Our target was a PIN domain-containing protein from Algoriphagus, and the chain we worked with may be just one domain of it. The site was a patch where helices, strands and loops met, with a hydrophobic center and charged residues around the rim.

The target sequence: MVKIFLDTNVVIDLLGKRQPFFEDAKKFLILAQNGLARLFIAECSLGNLFYLAFEVYKIPQLEFSMHEFISICEIASSGKKVISQSLNSEFKDKEDGLQYYTALDNKMDFLITRDKKDFKYGYGKMPVLSPVEFFA

The starting binder, a nanobody of 118 residues: QVQLVESGGGLVQPGGSLRLSCAASGFTFSDYAMNWYRQVPGQGLEWVTSIFDDILIFYADSVKGRFTVSRDNPKSTVSLQMNSLKPEDTGVYYCMAKNQYLPDDEHWGQGTQVTVSS

Computed backbone of the complex, before any changes:
């Protein structure tokens, strides 16, 4: 099965049903529910995800949506190696670096983001695509 | 022992076409996602396309609409049809097999040269 890593903003699009981005983002859930793909998020991004979803965007009924999301999505973890890789990288946003190197270290097939420019500093073999590009 | 052997590279004029082939042996071909990467002169390794099955097929933006990947599981081959070739497509094209179930199981071919030049 294809292993798809979702960046935090794509997950927020799913949880908050943010249009128009939600329409392509929800297709990842359909793939996973049909056994066609495995979805992943970084463990090191969970704090930021919770802060954005609960405190910044204040997504309604988020506890229910988060439980549903986690029931479908797997968690990718990495230790000190990923932290060092991000800190030593050219990533302007080191959180983006943490996500990128977590996905790379866990051998993801794709990293999905709406903001490909933010991930151009990653030079690994893992392709970085937008949801639109993935489903086109 | 696993082998991936690319073929079909060569010299072609801009706007021309080439068909690359990758013959695989030593593993259960249908368990693997097949990928094409290219090494462009003066640049790093660039992902070109991935094919998981006849439905899950993905292309880099730079080749979408011009390149078509296909696989033949009974023959253990993957092919890349390259149309409307540009000088920017010049490079060494590598076939790569990645196990869909075992994440640390990937294999690379030796590469085939594609040169797009007047």
């Amino acid at each position: 099965m294809v292993k798809i890593f979702l960046d935090t903003n794509v997950v927020i699009d799913l949880l908050g049903k943010r249009q128009p981005f939600f329409e392509d983002a929800k297709k990842f859930l359909i793939l996973a529910q049909n056994g066609l793909a495995r979805l992943f998020i970084a463990e090191c991004s969970l704090g930021n995800l919770f802060y954005l979803a609960f405190e910044v965007y204040k997504i309604p009924q988020l506890e229910f949506s988060m439980h549903e999301f986690i029931s479908i999505c797997e968690i990718a973890s990495s230790g000190k190696k990923v932290i060092s890789q991000s800190l030593n990288s050219e990533f302007k946003d080191k959180e983006d670096g943490l996500q990128y190197y977590t996905a790379l270290d866990n051998k993801m097939d794709f990293l999905i983001t709406r903001d490909k420019k933010d991930f151009k500093y990653g030079y690994g073999k893992m392709p970085v695509l937008s949801p639109v590009e993935f489903f086109a | 022992q696993v082998q991936l052997v690319e073929s079909g590279g060569g010299l072609v004029q801009p706007g021309g076409s080439l068909r690359l082939s990758c013959a695989a042996s030593g593993f259960t071909f249908s368990d693997y996602a097949m990928n094409w990467y290219r090494q462009v002169p003066g640049q790093g390794l660039e992902w070109v396309t991935s094919i998981f099955d006849d439905i899950l097929i993905f292309y880099a933006d730079s080749v979408k609409g011009r390149f078509t990947v296909s696989r033949d599981n009974p023959k253990s081959t993957v092919s890349l049809q390259m149309n409307s070739l540009k000088p920017e497509d010049t490079g060494v094209y590598y076939c790569m097999a990645k196990n869909q179930y075992l994440p640390d199981d990937e294999h690379w071919g030796q590469g085939t040269q594609v040169t797009v030049s007047s």

Residues are numbered sequentially along each chain, not by an antibody scheme. Every structure and binding effect you will meet here was inferred by computation, and none was observed in an experiment.

In the starting model, the binder's Trp47, Phe52 and Phe58 gathered around the target's Phe110. Its Tyr37 and Trp108 lay against the target's Lys125, while Lys98 and Gln100 in CDR3 made polar contacts. Each variant was compared with the best design so far, which I'll call the baseline.

## Variant 1: D104N

Swapped into the baseline, D104N was predicted to impair binding severely. The binder's Asp104, in CDR3, had only grazed the target's Lys107, and with asparagine there the complex could not be modeled reliably. Removing a negative charge near a lysine may have cost some attraction, but so faint a contact hardly explained so large a loss. We kept the starting design.

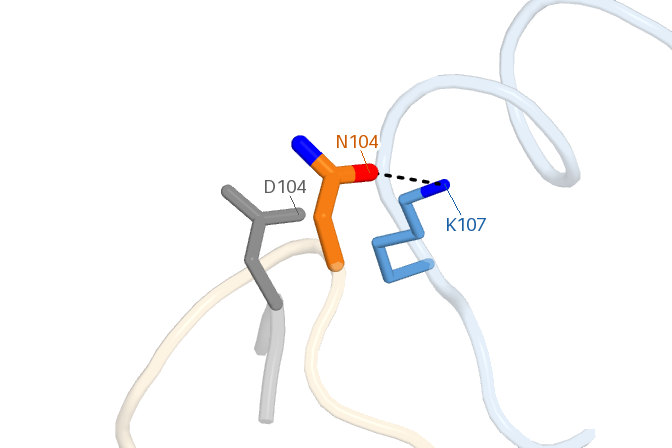
D104N is shown near the target's Lys107, with the old side chain in gray, the new one in orange and target residues in blue, as in all the close-ups. Here and below, any dashes link polar atoms that lie close in one sampled model; the description keeps to bonds found in a majority of the models.

## Variant 2: F52R

F52R came out as strongly affinity-lowering in the prediction. The binder's Phe52, in CDR2, had rested against the target's Val2, Asp109 and Phe110. You might expect arginine to pair with that aspartate, yet no dependable binding arrangement emerged. Presumably a charged side chain was a poor substitute for a ring between two hydrophobic neighbors, and Phe52 stayed.

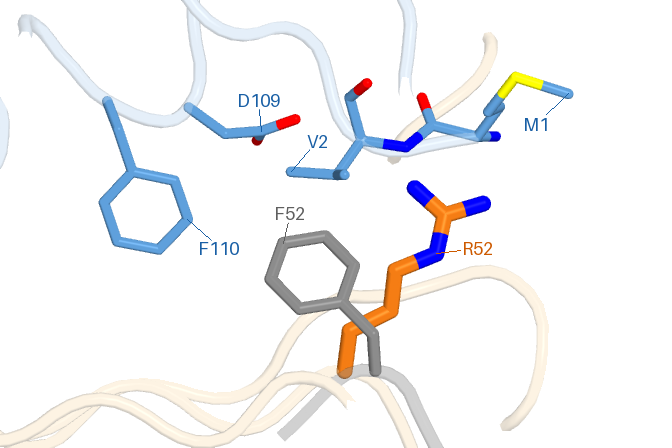
F52R is shown with the target's Met1, Val2, Asp109 and Phe110.

## Variant 3: F58L

Against the target, F58L made for a much worse predicted binder. Phe58, also in the binder's CDR2, had leaned on two target rings, Phe110 and Phe134. Leucine preserved the hydrophobic character, but the model no longer placed the binder with any certainty. Apparently being hydrophobic was not enough here, and the baseline stood.

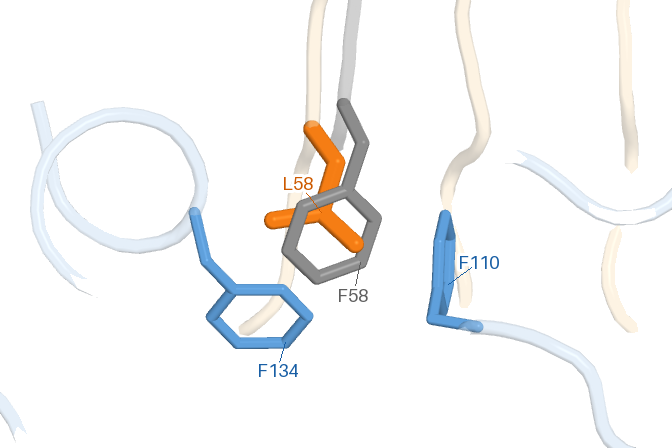
F58L is shown with the target's Phe110 and Phe134.

## Variant 4: F58I

The modeled complex suggested that F58I tightened binding greatly. Isoleucine kept the contacts with the target's Phe110 and Phe134, and the binder's nearby Leu56 now reached the target's Val2 and Phe134.

Isoleucine and leucine are isomers, so why the difference? Isoleucine branches at the beta carbon, right beside the backbone, and that shape may have settled this stretch of CDR2 against the target. F58I entered the baseline.

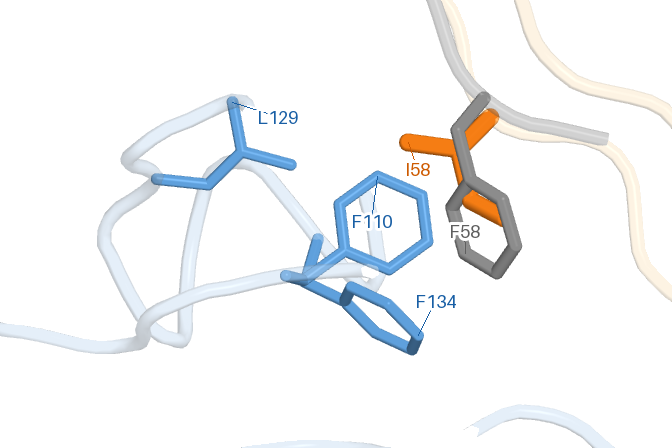
F58I is shown with the target's Phe110, Leu129 and Phe134.

## Variant 5: F52N

When we introduced F52N, what we saw was far looser predicted binding. The binder's ring had been covering the target's Val2, Asp109 and Phe110, and asparagine left no credible model of the complex. A small neutral amide had now fared as badly as a long cation, which pointed to the loss of the nonpolar ring as the shared cause. We retained phenylalanine.

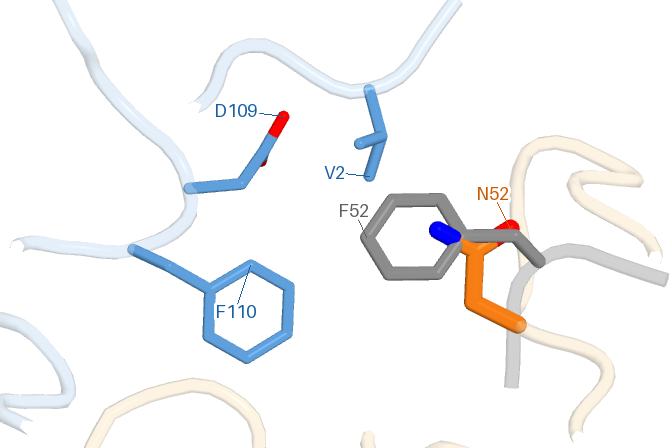
F52N is shown with the target's Val2, Asp109 and Phe110.

## Variant 6: L56P

L56P left the binder's predicted hold on the target much weaker. Leu56 in CDR2 had been touching the target's Val2 and Phe134, whereas the proline variant found no convincing position. Proline has less reach, restricts the backbone and lacks an amide hydrogen, any of which could have upset this loop. The replacement was dropped.

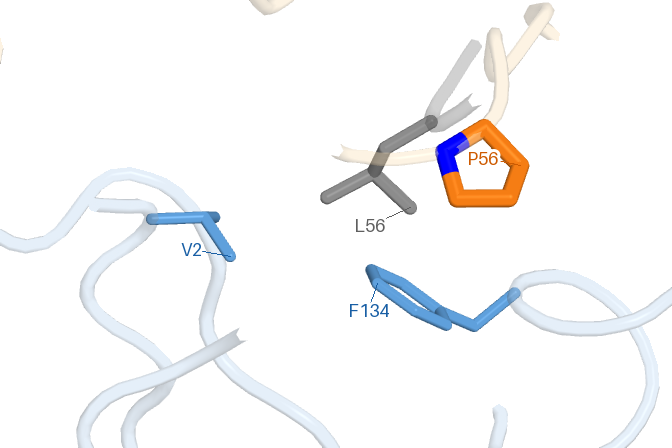
L56P is laid onto the earlier design's pose, beside the target's Val2 and Phe134.

## Variant 7: I58V

Swapped into the baseline, I58V barely altered computed binding. Valine at this binder position met the same target rings, Phe110 and Phe134. It is one carbon smaller than isoleucine but also beta-branched, which supported the idea that shape mattered more than bulk. With nothing gained, Ile58 remained.

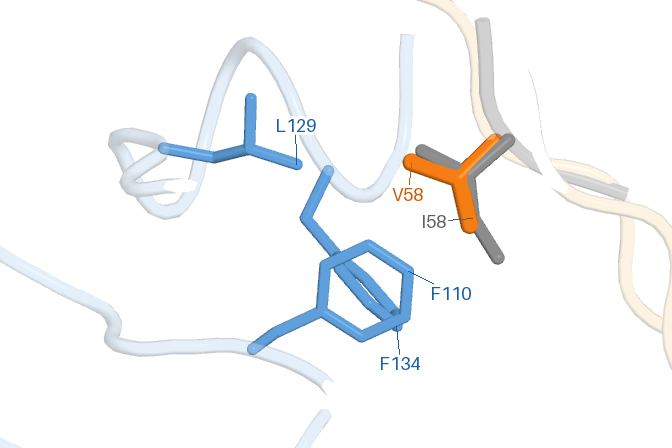
I58V is shown with the target's Phe110, Leu129 and Phe134.

## Variant 8: E106R

Variant E106R was predicted to be sharply affinity-lowering. The binder's Glu106, in CDR3, had formed a salt bridge with the target's Lys125, and after the charge reversal the complex could not be placed reliably. The replacement both removed an attraction and put a bulky cation near a lysine, and this variant alone could not separate those effects. Glu106 stayed.

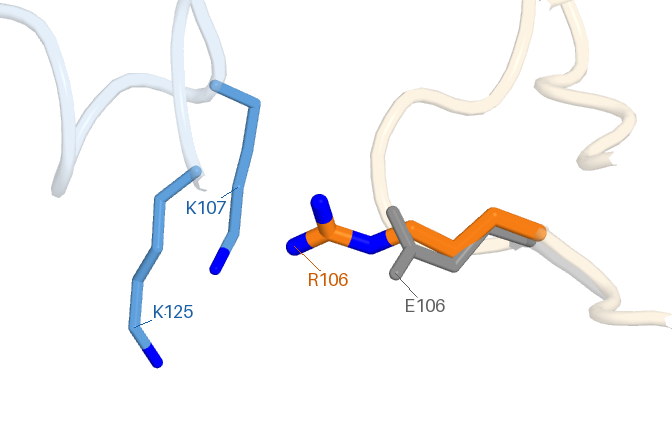
E106R is shown with the target's Lys107 and Lys125.

## Variant 9: Y101E

Against the target, Y101E made for a better binder in the prediction. Neither tyrosine nor glutamate at this CDR3 position kept up any contact with the target, so the contacts did not explain the gain. An effect on loop shape or a longer-range attraction to target lysines was conceivable, but only a guess. Y101E joined F58I in the baseline.

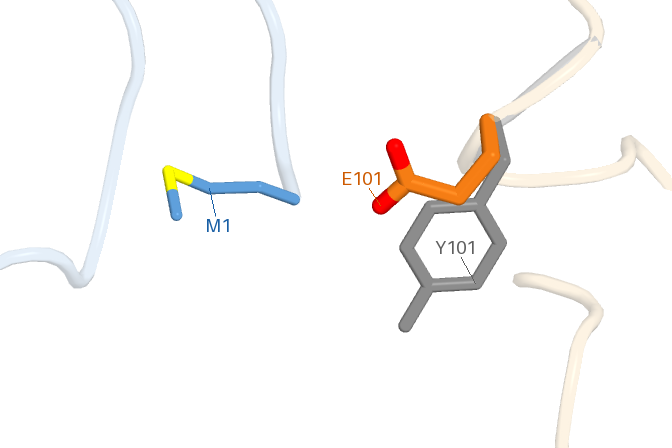
Y101E is shown with the target's Met1.

## Variant 10: F52W

The modeled complex suggested that F52W loosened binding, though less drastically than the earlier replacements at this position. The binder's tryptophan touched the same target residues as phenylalanine: Val2, Asp109 and Phe110. An aromatic ring thus seemed to preserve the arrangement, but the larger indole found no new partners and may have fitted less comfortably. We stayed with Phe52.

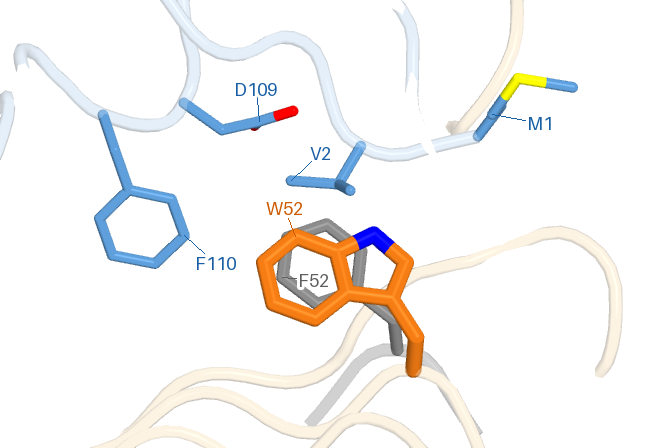
F52W is shown with the target's Met1, Val2, Asp109 and Phe110.

## Variant 11: L56M

When we introduced L56M, the predicted binding grew tighter. In the baseline as it then stood, the binder's Leu56 touched only the target's Val2. Methionine kept that contact and added Leu31, Leu36 and Phe134. Its longer, flexible, unbranched side chain probably let it reach further into this hydrophobic cluster. We carried L56M forward.

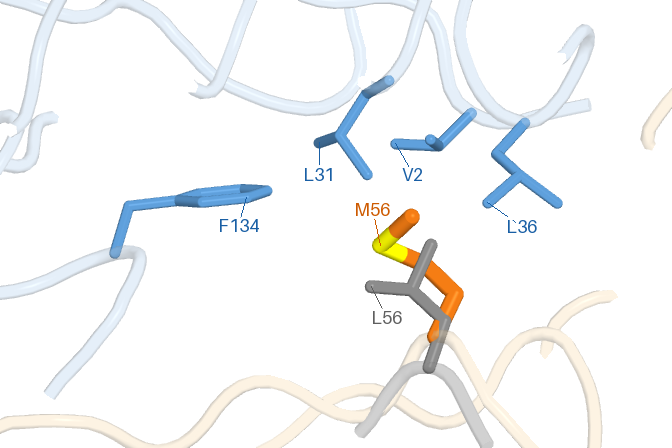
L56M is shown with the target's Val2, Leu31, Leu36 and Phe134.

## Variant 12: M56S

M56S left the binder's computed grip far looser. Methionine had spanned the target's Val2, Leu31, Leu36 and Phe134, and with serine no trustworthy complex emerged. Serine is short and polar, with little to offer such neighbors. Taken with the proline result, this suggested a need for nonpolar reach, and Met56 remained.

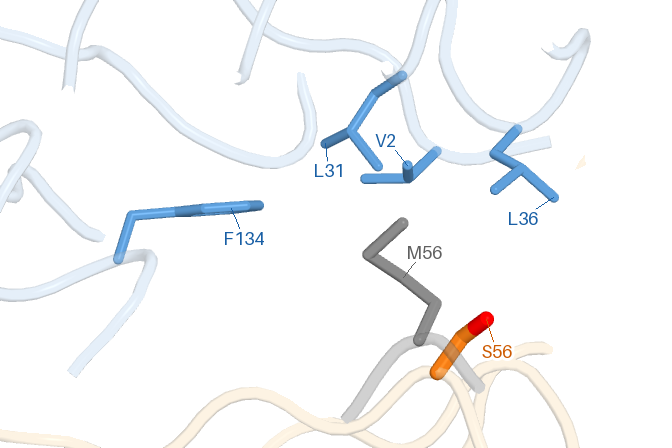
M56S is laid onto the earlier design's pose, beside the target's Val2, Leu31, Leu36 and Phe134.

## Variant 13: E106T

Swapped into the baseline, E106T made no appreciable difference to predicted binding. The binder lost its salt bridge to the target's Lys125, and threonine made no lasting contact in its place. So the bridge looked dispensable, at least in this design. The earlier trouble with arginine more likely came from its positive charge or its bulk. The baseline kept Glu106.

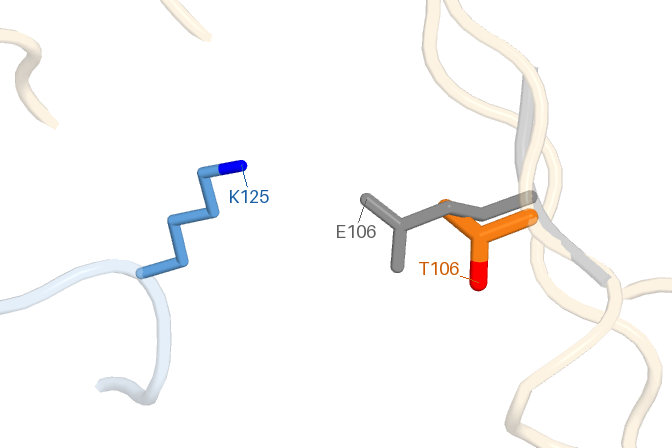
E106T is shown with the target's Lys125.

## Variant 14: D104N

Variant D104N, made on the current baseline, was predicted to be affinity-preserving. By now the binder's Asp104 formed a salt bridge with the target's Lys107, and asparagine exchanged it for a hydrogen bond.

Recall that this same replacement had been very costly in the starting design. Perhaps an interface strengthened by three intervening replacements could absorb the change, though we could not tell which of them mattered. Asp104 stayed.

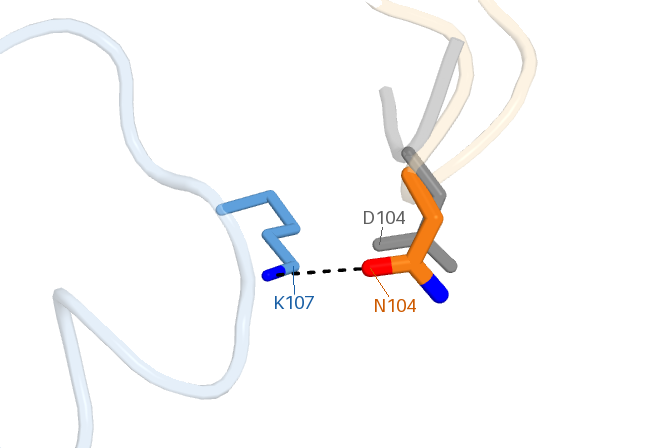
D104N is shown with the target's Lys107.

## Variant 15: K98Y

Against the target, K98Y made for a far poorer predicted binder. The binder's Lys98, in CDR3, had formed a salt bridge with the target's Asp109 and a hydrogen bond to the backbone of Lys107. Tyrosine merely brushed Asp109.

Elsewhere, the binder's Met56 lost the target's Phe134, and its Asp104 lost the bridge to Lys107. The lysine therefore seemed to help position the whole binder, and we kept it.

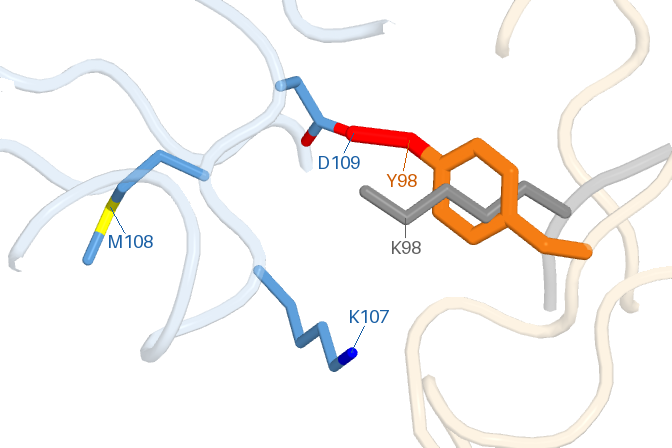
K98Y is shown with the target's Lys107, Met108 and Asp109.

## Variant 16: I58V

The modeled complex suggested that I58V, on this newer baseline, again left binding essentially unchanged. Valine still met the target's Phe110 and Phe134. The binder's Met56 slipped away from the target's Leu36, but that single contact apparently counted for little. We retained Ile58.

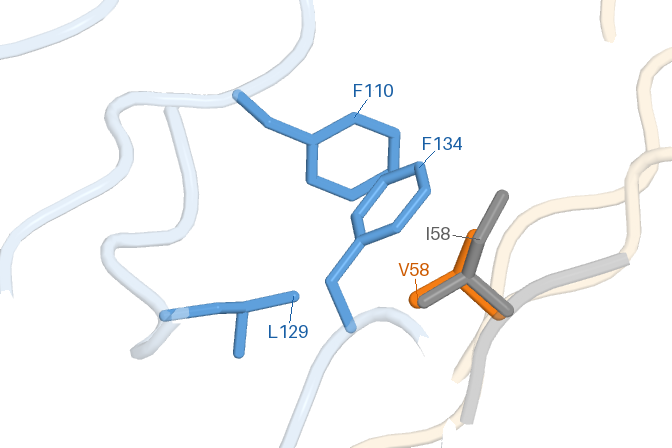
I58V is shown with the target's Phe110, Leu129 and Phe134.

## What the target asked for

The best design overall was L56M+F58I+Y101E. It was predicted to bind far better than the starting nanobody, and its interface was modeled with confidence.

Its sequence: QVQLVESGGGLVQPGGSLRLSCAASGFTFSDYAMNWYRQVPGQGLEWVTSIFDDIMIIYADSVKGRFTVSRDNPKSTVSLQMNSLKPEDTGVYYCMAKNQELPDDEHWGQGTQVTVSS

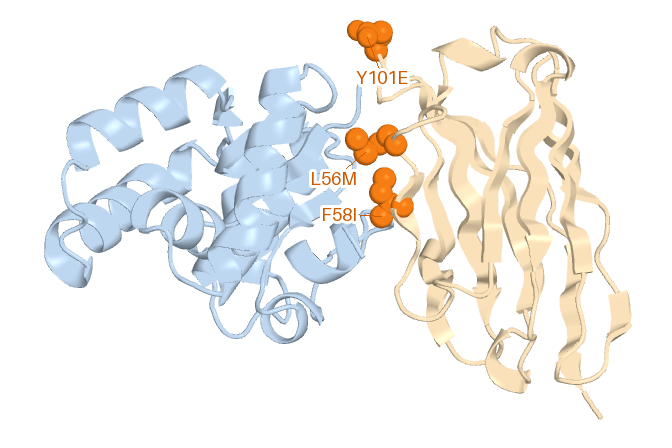
The whole final complex is shown with the target in pale blue, the binder in pale orange and the side chains that differ from the start as orange spheres.

So what did the predictions favor? Above all, they favored well-fitted hydrophobic side chains in the binder's CDR2, covering the target's Val2, Leu31, Leu36, Phe110 and Phe134. That meant phenylalanine at binder position 52, long and flexible methionine at 56, and beta-branched isoleucine or valine at 58.

In CDR3, they favored Lys98 opposite the target's Asp109, and glutamate over tyrosine at 101, for reasons that stayed unclear. The binder's salt bridges from Asp104 and Glu106 could each give way to a neutral polar residue in the improved design. Framework residues Tyr37, Trp47 and Trp108 also lay in the interface, but were never varied.

The choices to avoid, according to the predictions, were polar, charged or oversized side chains at binder position 52, proline or serine at 56, leucine at 58, tyrosine in place of Lys98, and arginine at 106 beside the target's Lys125.